Reshaping an antibody Fv against a Bacteroidota DNA polymerase subunit beta

Our antibody covers a patch of DNA polymerase subunit beta from Bacteroidota where a helix, strands and loops meet, mixing aromatic side chains with acidic ones. Every structure and binding effect here is computed, and none is measured.

Here is the target: MTTKQNILATLKLHKPELLRFGVQNVGLFGSYSRNEQSSKSDIDLLIDFVPEKENFDNYMAVYDIFENIFKNEKIEVVTKNGLSPYIGPKILNEVMYV

And here is the starting Fv: VH: EVTLKESGPALVKPTQTLTLTCTFSGFSLSTNKALVGWIRQPPGKALEWLANIITPRNEYYNPSLKNRLTISKDTSKNQVVLTMTNMDPVDTATYYCARREYGSPFVWGQGTMVTVSS VL: DIQMTQSPSSLSASVGDRVTITCLASEDLDKYLAWYQQKPGKAPKLLIYAASNLASGVPSRFSGSGSGTDYTLTISSLQPEDFATYYCQQYPPTRYTFGGGTKVEIK

In silico complex, binder last:
């Protein structure tokens, strides 16, 4: 189990690698962003692709980067343009971008 | 071998809500990351994309229909569900589900015909 | 939003003819383009993915080419089983857009 500060610092360090796949913004939301995480919590990440690079193959490549960076953690990756209309506004209000 | 099967009502009345289900065999939605989509085809007309889902919180919709569509994933039943509100006779079509994994092409279901009439 | 223009909308051809179908996108697809064959009452069958890659079991008379916004499906020598409707599809982004279709009929 890691901390909000460690996650945000790690995301910031890897921004150049994420940009190569078209990720112009990345942020943390969910229980880790609120310091409410447990050992079973997912690391919930929001990514924003440049339009030309938003495709399923780049999504999976970025997902693989996150799994390597956050080994032994459960990861969920959500795209800004793919946010569920039901919960999207809540996510956008709490996300912490790096 | 992975298979997909669409199911739902063959007949819907105007203004009713259509619910379609895509059931997977040989593949687990709970353990695999796959893009699942819905496409329709009115008789004698072109294919039209409706919606895609990757995760329960990551969904994409055809902009011209987005106010009428909801796509969801029920991993306990190994299913993806499409709901389309306010059906109209122009929505009469064959509805297909399709799946794509990283690095693979789409695999399609056989389709289910939905007629919208009084 | 990406627009896909497929041409021609229909064509008549004889067995043995070379057939060319084009697909124009409103923006660069980076080769995220597929071609499908569809016969009446059947689901679409994948022919080509990533602009030029033949799907498993597809005869070599089918080929795809193109990049950027311009893509082409070619059938080098039309066979009786090739009379069908053909669709292009852009498939990588947040949306999947299909061309309007090309019906290939017996002359």
């Amino acid at each position: 189990m890691t901390t909000k500060q460690n996650i945000l610092a790690t995301l910031k360090l890897h921004k150049p690698e994420l940009l190569r796949f078209g990720v112009q913004n990345v942020g943390l939301f969910g229980s880790y962003s609120r310091n409410e995480q447990s050992s079973k919590s997912d690391i919930d990440l929001l990514i924003d692709f440049v339009p030309e690079k938003e495709n399923f193959d780049n999504y999976m490549a970025v997902y693989d980067i996150f799994e390597n960076i956050f080994k032994n953690e459960k990861i969920e990756v959500v795209t800004k343009n793919g946010l569920s209309p039901y919960i999207g506004p809540k996510i956008l209000n709490e996300v912490m971008y790096v | 071998e992975v298979t997909l099967k669409e199911s739902g009502p063959a007949l819907v009345k105007p203004t009713q809500t259509l619910t379609l289900t895509c059931t997977f065999s040989g593949f687990s939605l709970s353990t695999n990351k796959a893009l699942v989509g819905w496409i329709r085809q009115p008789p004698g007309k072109a294919l039209e994309w409706l919606a895609n889902i990757i995760t329960p919180r990551n969904e994409y919709y055809n902009p011209s229909l987005k106010n009428r569509l909801t796509i969801s994933k029920d991993t306990s039943k190994n299913q993806v569900v499409l709901t389309m509100t306010n059906m109209d006779p122009v929505d009469t079509a064959t509805y297909y589900c399709a799946r794509r994994e990283y690095g693979s092409p789409f695999v399609w279901g056989q389709g289910t015909m939905v007629t919208v009439s009084s | 939003d990406i627009q896909m223009t497929q041409s021609p909308s229909s064509l008549s051809a004889s067995v043995g003819d070379r057939v060319t179908i084009t697909c124009l996108a409103s923006e660069d697809l980076d080769k995220y383009l597929a071609w499908y064959q569809q016969k009446p009452g059947k689901a679409p069958k994948l022919l080509i993915y990533a602009a030029s890659n033949l799907a498993s079991g597809v005869p070599s008379r089918f080929s795809g080419s193109g990049s950027g916004t311009d893509y082409t499906l070619t059938i080098s020598s039309l066979q009786p089983e090739d009379f069908a409707t053909y669709y292009c599809q852009q498939y990588p982004p947040t949306r999947y857009t299909f061309g309007g279709g090309t019906k290939v009929e017996i002359k």

H: and L: mark the binder's heavy and light chains, and unprefixed residues are the target's. Numbering is sequential along each chain. Each mutant is built on and compared with the baseline, the best design so far.

1. We begin with L:T94I in CDR-L3, where the threonine rests against Glu54. It seems this swap is favorable to predicted binding, and it enters the baseline. The isoleucine lies against Asn55 instead, while H:Thr55 meets Glu76 and H:Tyr61 leaves Pro85. These small shifts don't clearly explain the gain.

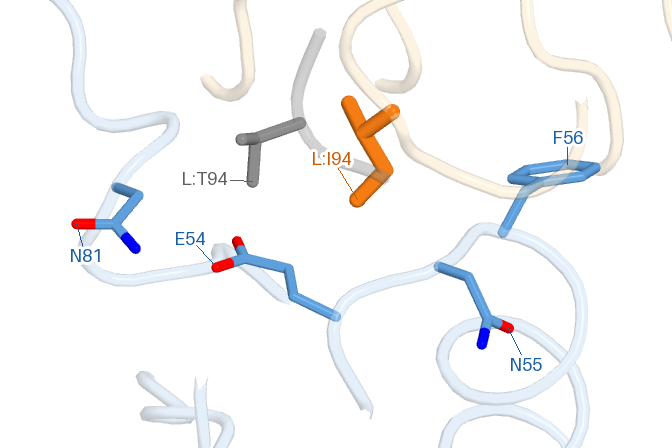
L:T94I near Glu54 and Asn55, with the old side chain gray, the new one orange and target residues blue. Here and below, any dashes link polar atoms that lie close in one sampled model; the text counts only contacts that most of the models share.

2. Now take H:P56N with H:Y60E in CDR-H2. The proline grazes Glu76; the tyrosine hydrogen-bonds to Glu54 and Thr79 and covers Asn81 and Gly82. Honestly, this mutant looks like a big step backward in the predictions. The asparagine finds no lasting partner, and the glutamate holds only Gly82. Losing the tyrosine's bonds probably hurts, though we can't separate the swaps.

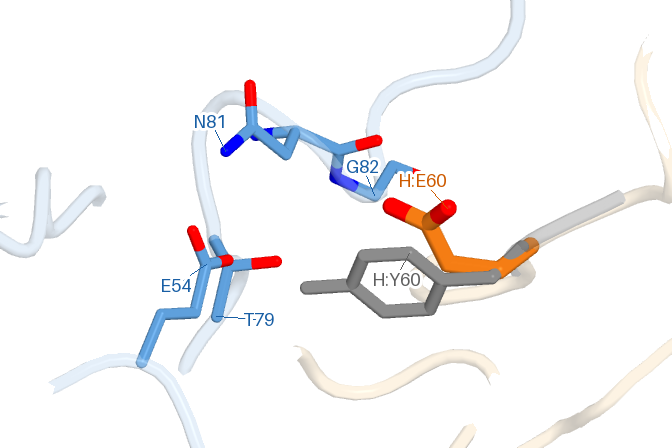
H:Y60E beside Glu54, Thr79, Asn81 and Gly82.

3. H:A34V and L:I94S replace an alanine that brushes Phe56 and the isoleucine on Asn55. After both, we expect parity in affinity with the baseline, which stands. The valine stays peripheral and the serine makes no stable contact, but L:Tyr32 and L:Pro93 settle against Asn55, perhaps compensating.

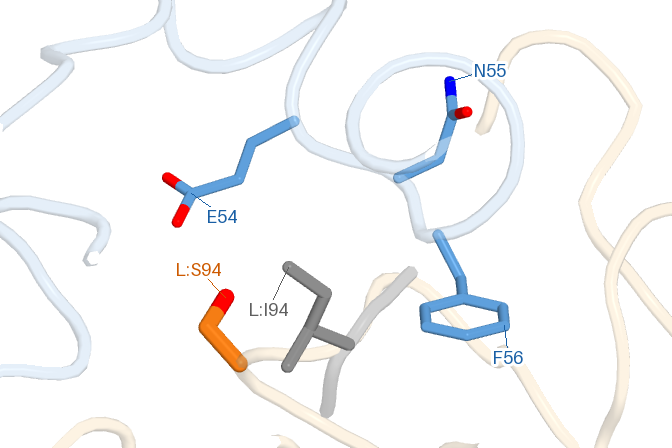
L:I94S beside Glu54, Asn55 and Phe56.

4. H:T55K changes a CDR-H2 threonine that hydrogen-bonds to Glu76. Placed in the baseline, it seems strongly unfavorable to modelled binding. Yet the lysine forms a salt bridge with Glu76. The bridge from H:Lys33 to Glu67 goes, but the larger cost may be fitting a long, charged side chain into a threonine's space.

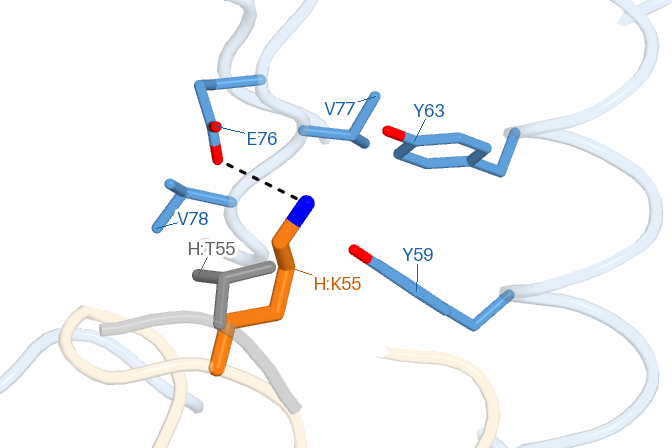
H:T55K among Tyr59, Tyr63 and Glu76.

5. H:A34E with L:I94N revisits the alanine near Phe56 and the isoleucine on Asn55. Honestly, the prediction looks like a wash. Both new side chains only skim the target, while H:Asn32 gains a hydrogen bond to Tyr63. Such light contact may be why polar groups are tolerated.

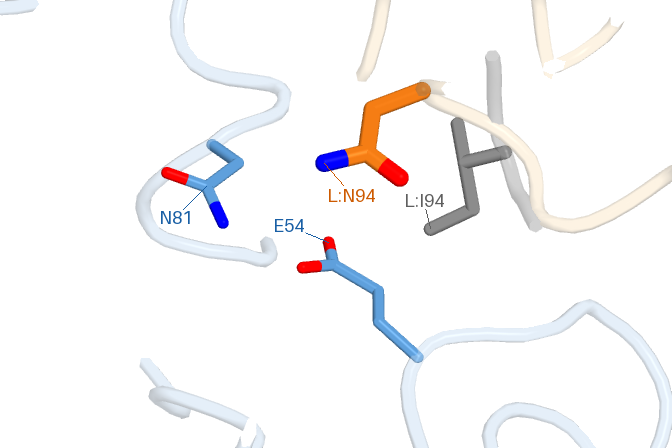
L:I94N near Glu54 and Asn81, with the old binder laid onto the new pose.

6. H:Y60N and L:I94L replace the tyrosine bonded to Glu54 and Thr79 and the isoleucine on Asn55. After these swaps, the binder shows a large predicted loss in affinity. The leucine reaches Phe56 and Thr79, but the asparagine scarcely meets the target, and H:Asn58 loses its bond to the Thr79 backbone. Asparagine is probably too short to do the tyrosine's job.

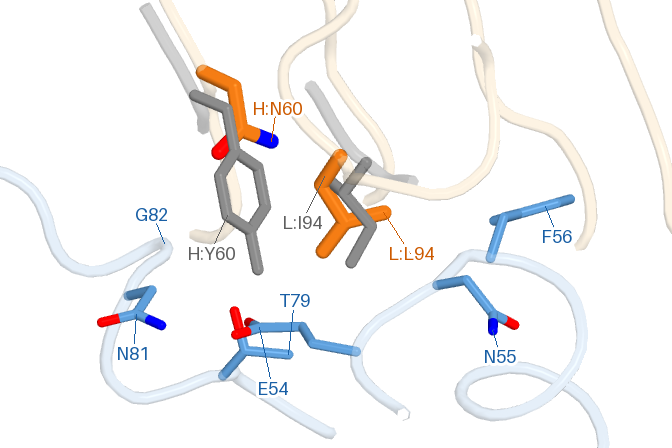
L:I94L and H:Y60N around Glu54, Phe56, Thr79 and Gly82.

7. L:I94V trims one carbon from the side chain against Asn55. It seems inconsequential for computed binding. The valine only brushes Glu54, Asn55 and Phe56, suggesting that close packing here is dispensable.

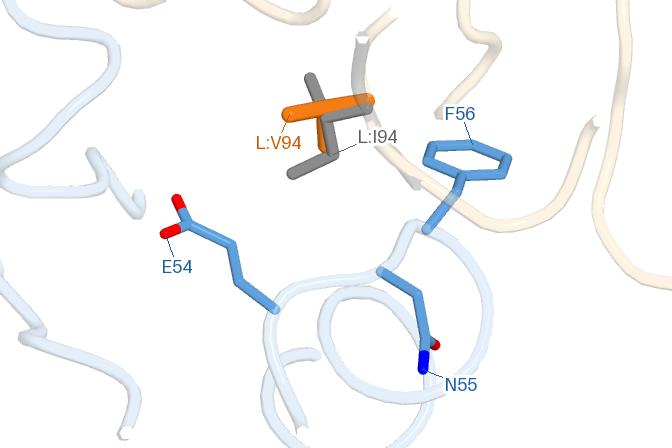
L:I94V beside Glu54, Asn55 and Phe56.

8. L:I94L, now alone, moves the branch of that same side chain on Asn55. This mutant looks like a predicted wash, with the leucine leaning on Glu54 instead. That points to H:Y60N as the damaging swap in mutant 6.

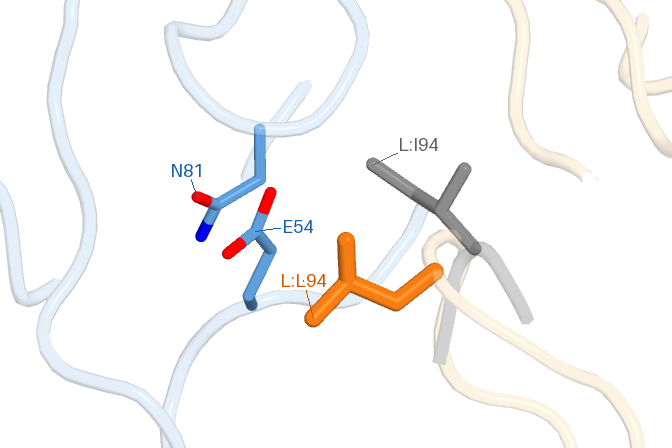
L:I94L near Glu54 and Asn81, with the old binder superimposed on the new pose.

9. H:N58Y replaces a CDR-H2 asparagine that nestles against Val78 and Gly82 and hydrogen-bonds to both the side chain and backbone of Thr79. After this swap, predicted affinity falls far below the baseline's. The modelled pose is too uncertain to read contacts from, so we can only suspect that the ring is too bulky.

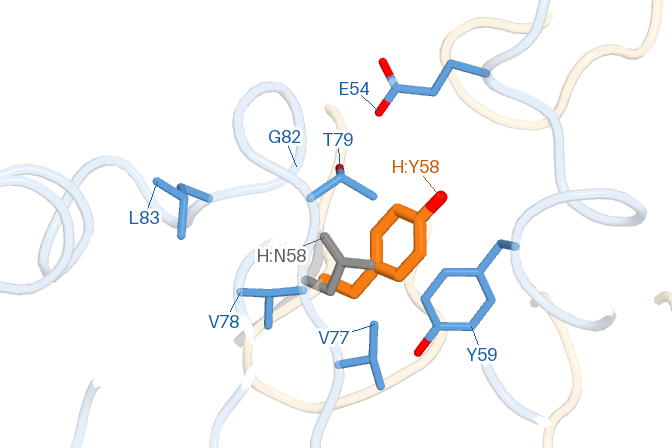
H:N58Y near Val78, Thr79 and Gly82.

10. In CDR-H3, H:Y102K replaces a tyrosine lying on the helix at Asp57 and Met60. It seems to make no difference to predicted binding. The lysine covers the same two residues, so its aliphatic stem may stand in for the ring.

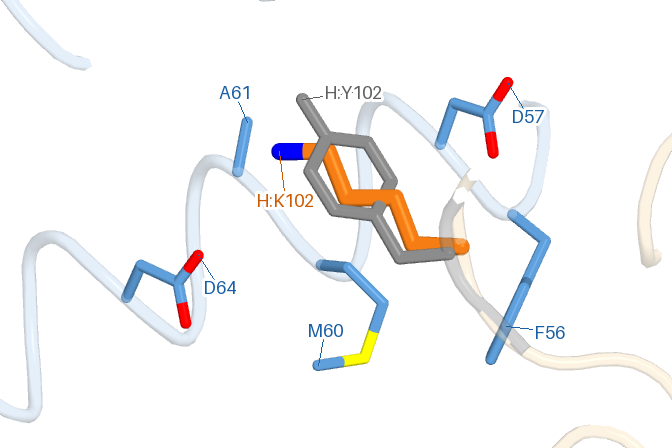
H:Y102K beside Asp57 and Met60.

11. L:P93L changes a CDR-L3 proline that hardly reaches Glu54 and Asn55. Honestly, this mutant looks like an improvement in predicted binding, and it becomes the baseline. The leucine presses against Glu54, Asn55 and Phe56, and its backbone hydrogen-bonds to that of Glu54. L:Asp30 also gains a salt bridge to Lys53, while H:Thr55 lets go of Glu76. Replacing proline frees a backbone NH and loosens the loop, which may let it fit more closely.

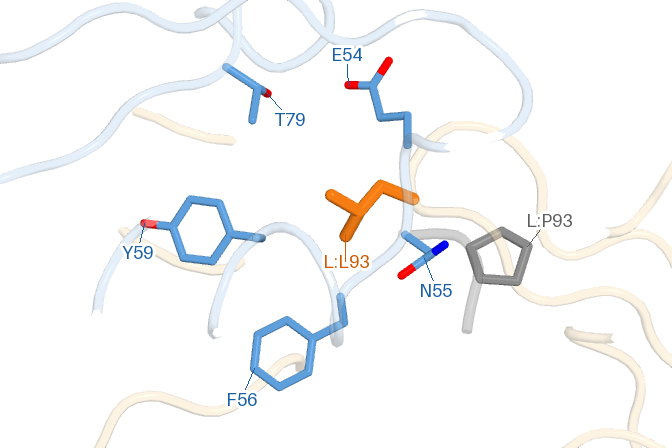
L:P93L beside Glu54, Asn55 and Phe56.

12. L:D30E lengthens the CDR-L1 acid paired with Lys53. After this swap, expected affinity is level with the baseline's, so aspartate stays. The salt bridge persists, and apparently either acid can reach.

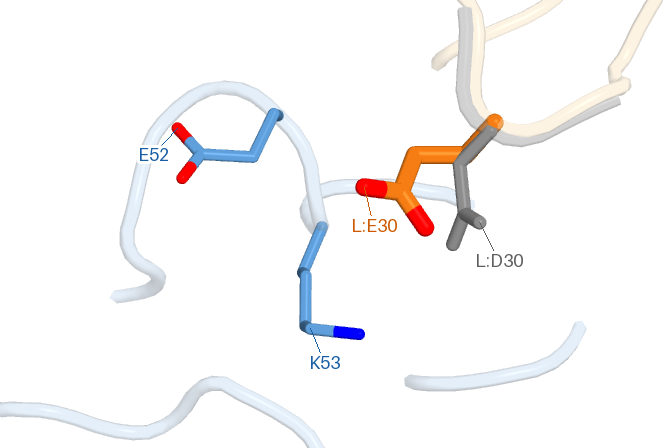
L:D30E near Glu52 and Lys53.

13. Consider H:E59D with H:Y60S. The glutamate touches Ser84 and pairs backbones with Gly82, and the tyrosine bonds to Glu54 and Thr79. Together the swaps seem very unfavorable to predicted binding. The aspartate keeps its predecessor's contacts and adds a hydrogen bond to Ser84, but the serine holds nothing steadily. The missing tyrosine is again the likelier cause, though it isn't isolated here.

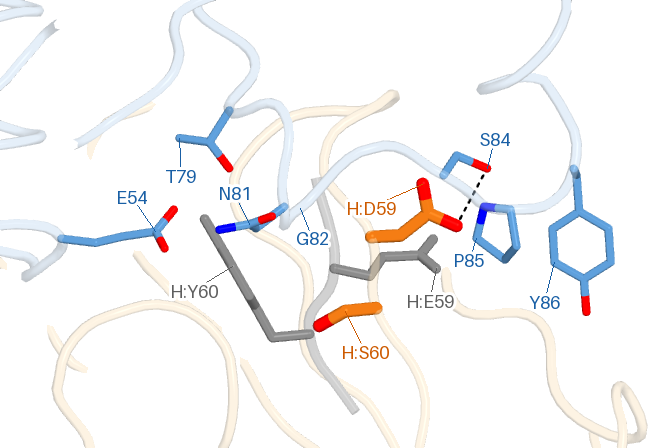
H:E59D and H:Y60S around Glu54, Thr79, Gly82 and Ser84.

14. H:N58W and H:E101L replace the asparagine bonded to Thr79 and a CDR-H3 glutamate grazing Phe56. As modelled, this mutant looks like a step backward. The leucine stays marginal, and the tryptophan keeps a bond to Thr79, but H:Tyr60 loses both its hydrogen bonds. The big ring may displace that neighbor, although either swap could contribute.

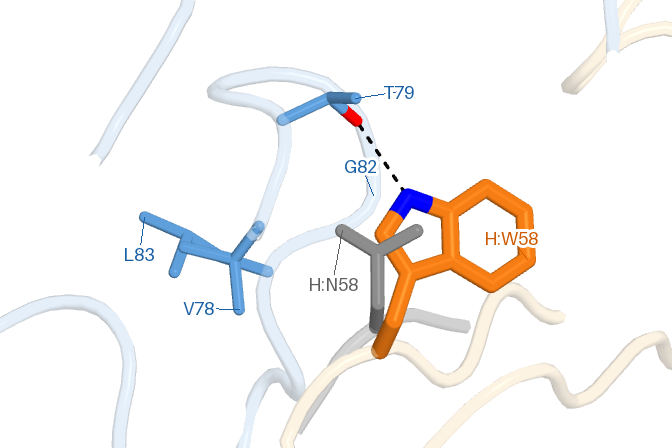
H:N58W beside Val78, Thr79 and Gly82.

15. H:L35I and H:I54T alter two side chains resting on Phe56, the second also on Tyr59. After the pair, the binder shows a computed loss in affinity. Both contacts survive, and the threonine even hydrogen-bonds to Tyr59, but H:Arg57 loses its backbone bond to Ser84. Perhaps these aromatics are less well covered, though we can't blame either swap alone.

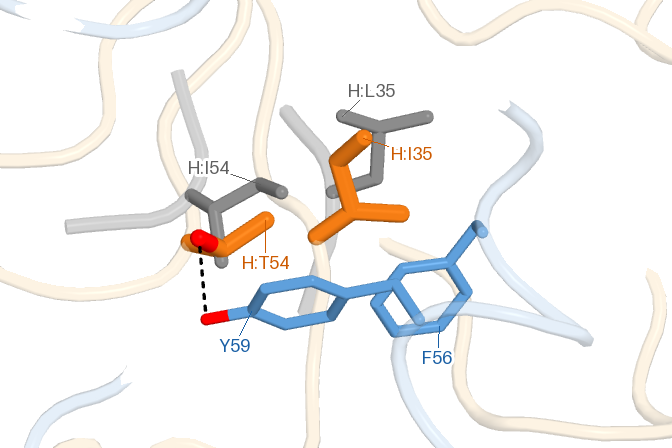
H:I54T and H:L35I beside Phe56 and Tyr59.

16. H:I54M changes only the isoleucine on Phe56 and Tyr59. It seems unfavorable to predicted binding. Methionine touches the same rings, and only the light chain's bridge to Lys53 disappears, so the contacts explain little. A more flexible side chain may cost more to hold still.

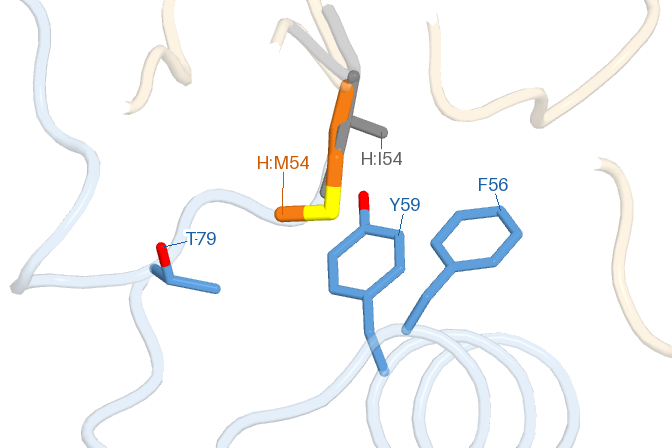
H:I54M near Phe56, Tyr59 and Thr79.

17. H:G103T and L:P92S replace a glycine just touching Asp57 and a proline skimming Glu54 and Asn55. Honestly, this mutant looks like a predicted improvement, and both swaps are kept. The threonine remains peripheral, while the serine's backbone bonds to Asn55. The backbone bond with Glu54 passes from L:Leu93 to L:Ile94, L:Leu93 reaches Glu52, and the Lys53 bridge goes. CDR-L3 may be settling into a better fit, but the credit belongs to the pair.

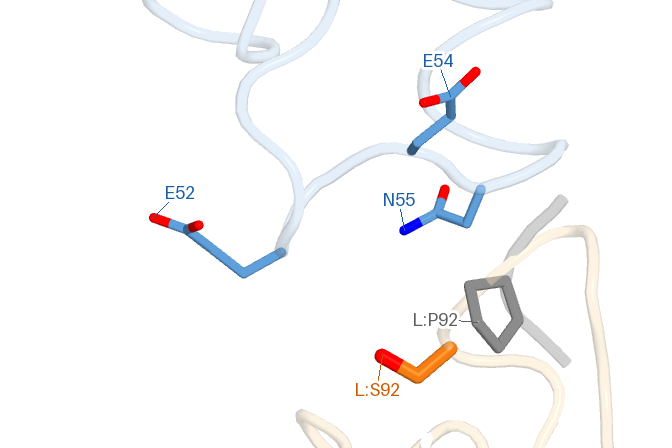
L:P92S beside Glu52, Glu54 and Asn55.

Mutant 17 is the best overall, carrying L:T94I, L:P93L, L:P92S and H:G103T. It is predicted to bind far better than the start, with a confidently modelled interface.

Here is its sequence: VH: EVTLKESGPALVKPTQTLTLTCTFSGFSLSTNKALVGWIRQPPGKALEWLANIITPRNEYYNPSLKNRLTISKDTSKNQVVLTMTNMDPVDTATYYCARREYTSPFVWGQGTMVTVSS VL: DIQMTQSPSSLSASVGDRVTITCLASEDLDKYLAWYQQKPGKAPKLLIYAASNLASGVPSRFSGSGSGTDYTLTISSLQPEDFATYYCQQYSLIRYTFGGGTKVEIK

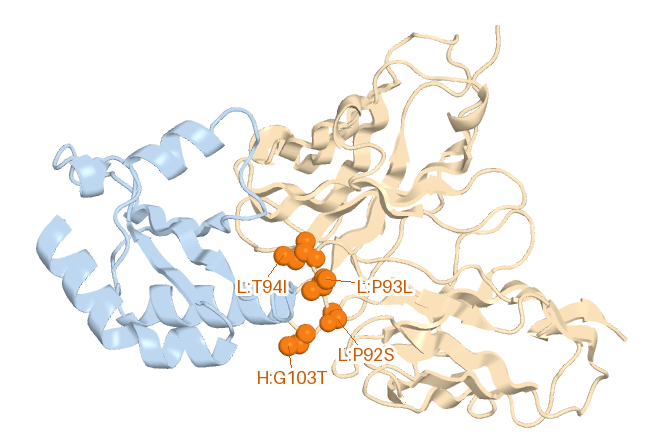
The whole final complex, with the target pale blue, the binder pale orange and side chains that differ from the start as orange spheres.

So what does this target want? The predictions favor an intact CDR-H2: tyrosine at H:60 spanning Glu54 and Thr79, compact asparagine at H:58 bonding to Thr79, isoleucine at H:54 on Phe56 and Tyr59, and threonine over lysine at H:55. H:Arg57 bridges to Asp44 and Glu76, and H:Arg100 to Asp57, though no swap tests either.

Along Glu52 to Asn55, the predictions favor a CDR-L3 that offers backbone hydrogen bonds, with serine and leucine in place of the prolines. Isoleucine beats threonine at L:94, yet several other side chains do about as well, and H:34, H:102 and L:30 tolerate the swaps tried. The models argue against shortening H:Tyr60, putting large rings at H:58, or assuming that one new salt bridge or hydrogen bond will pay for a poorer fit.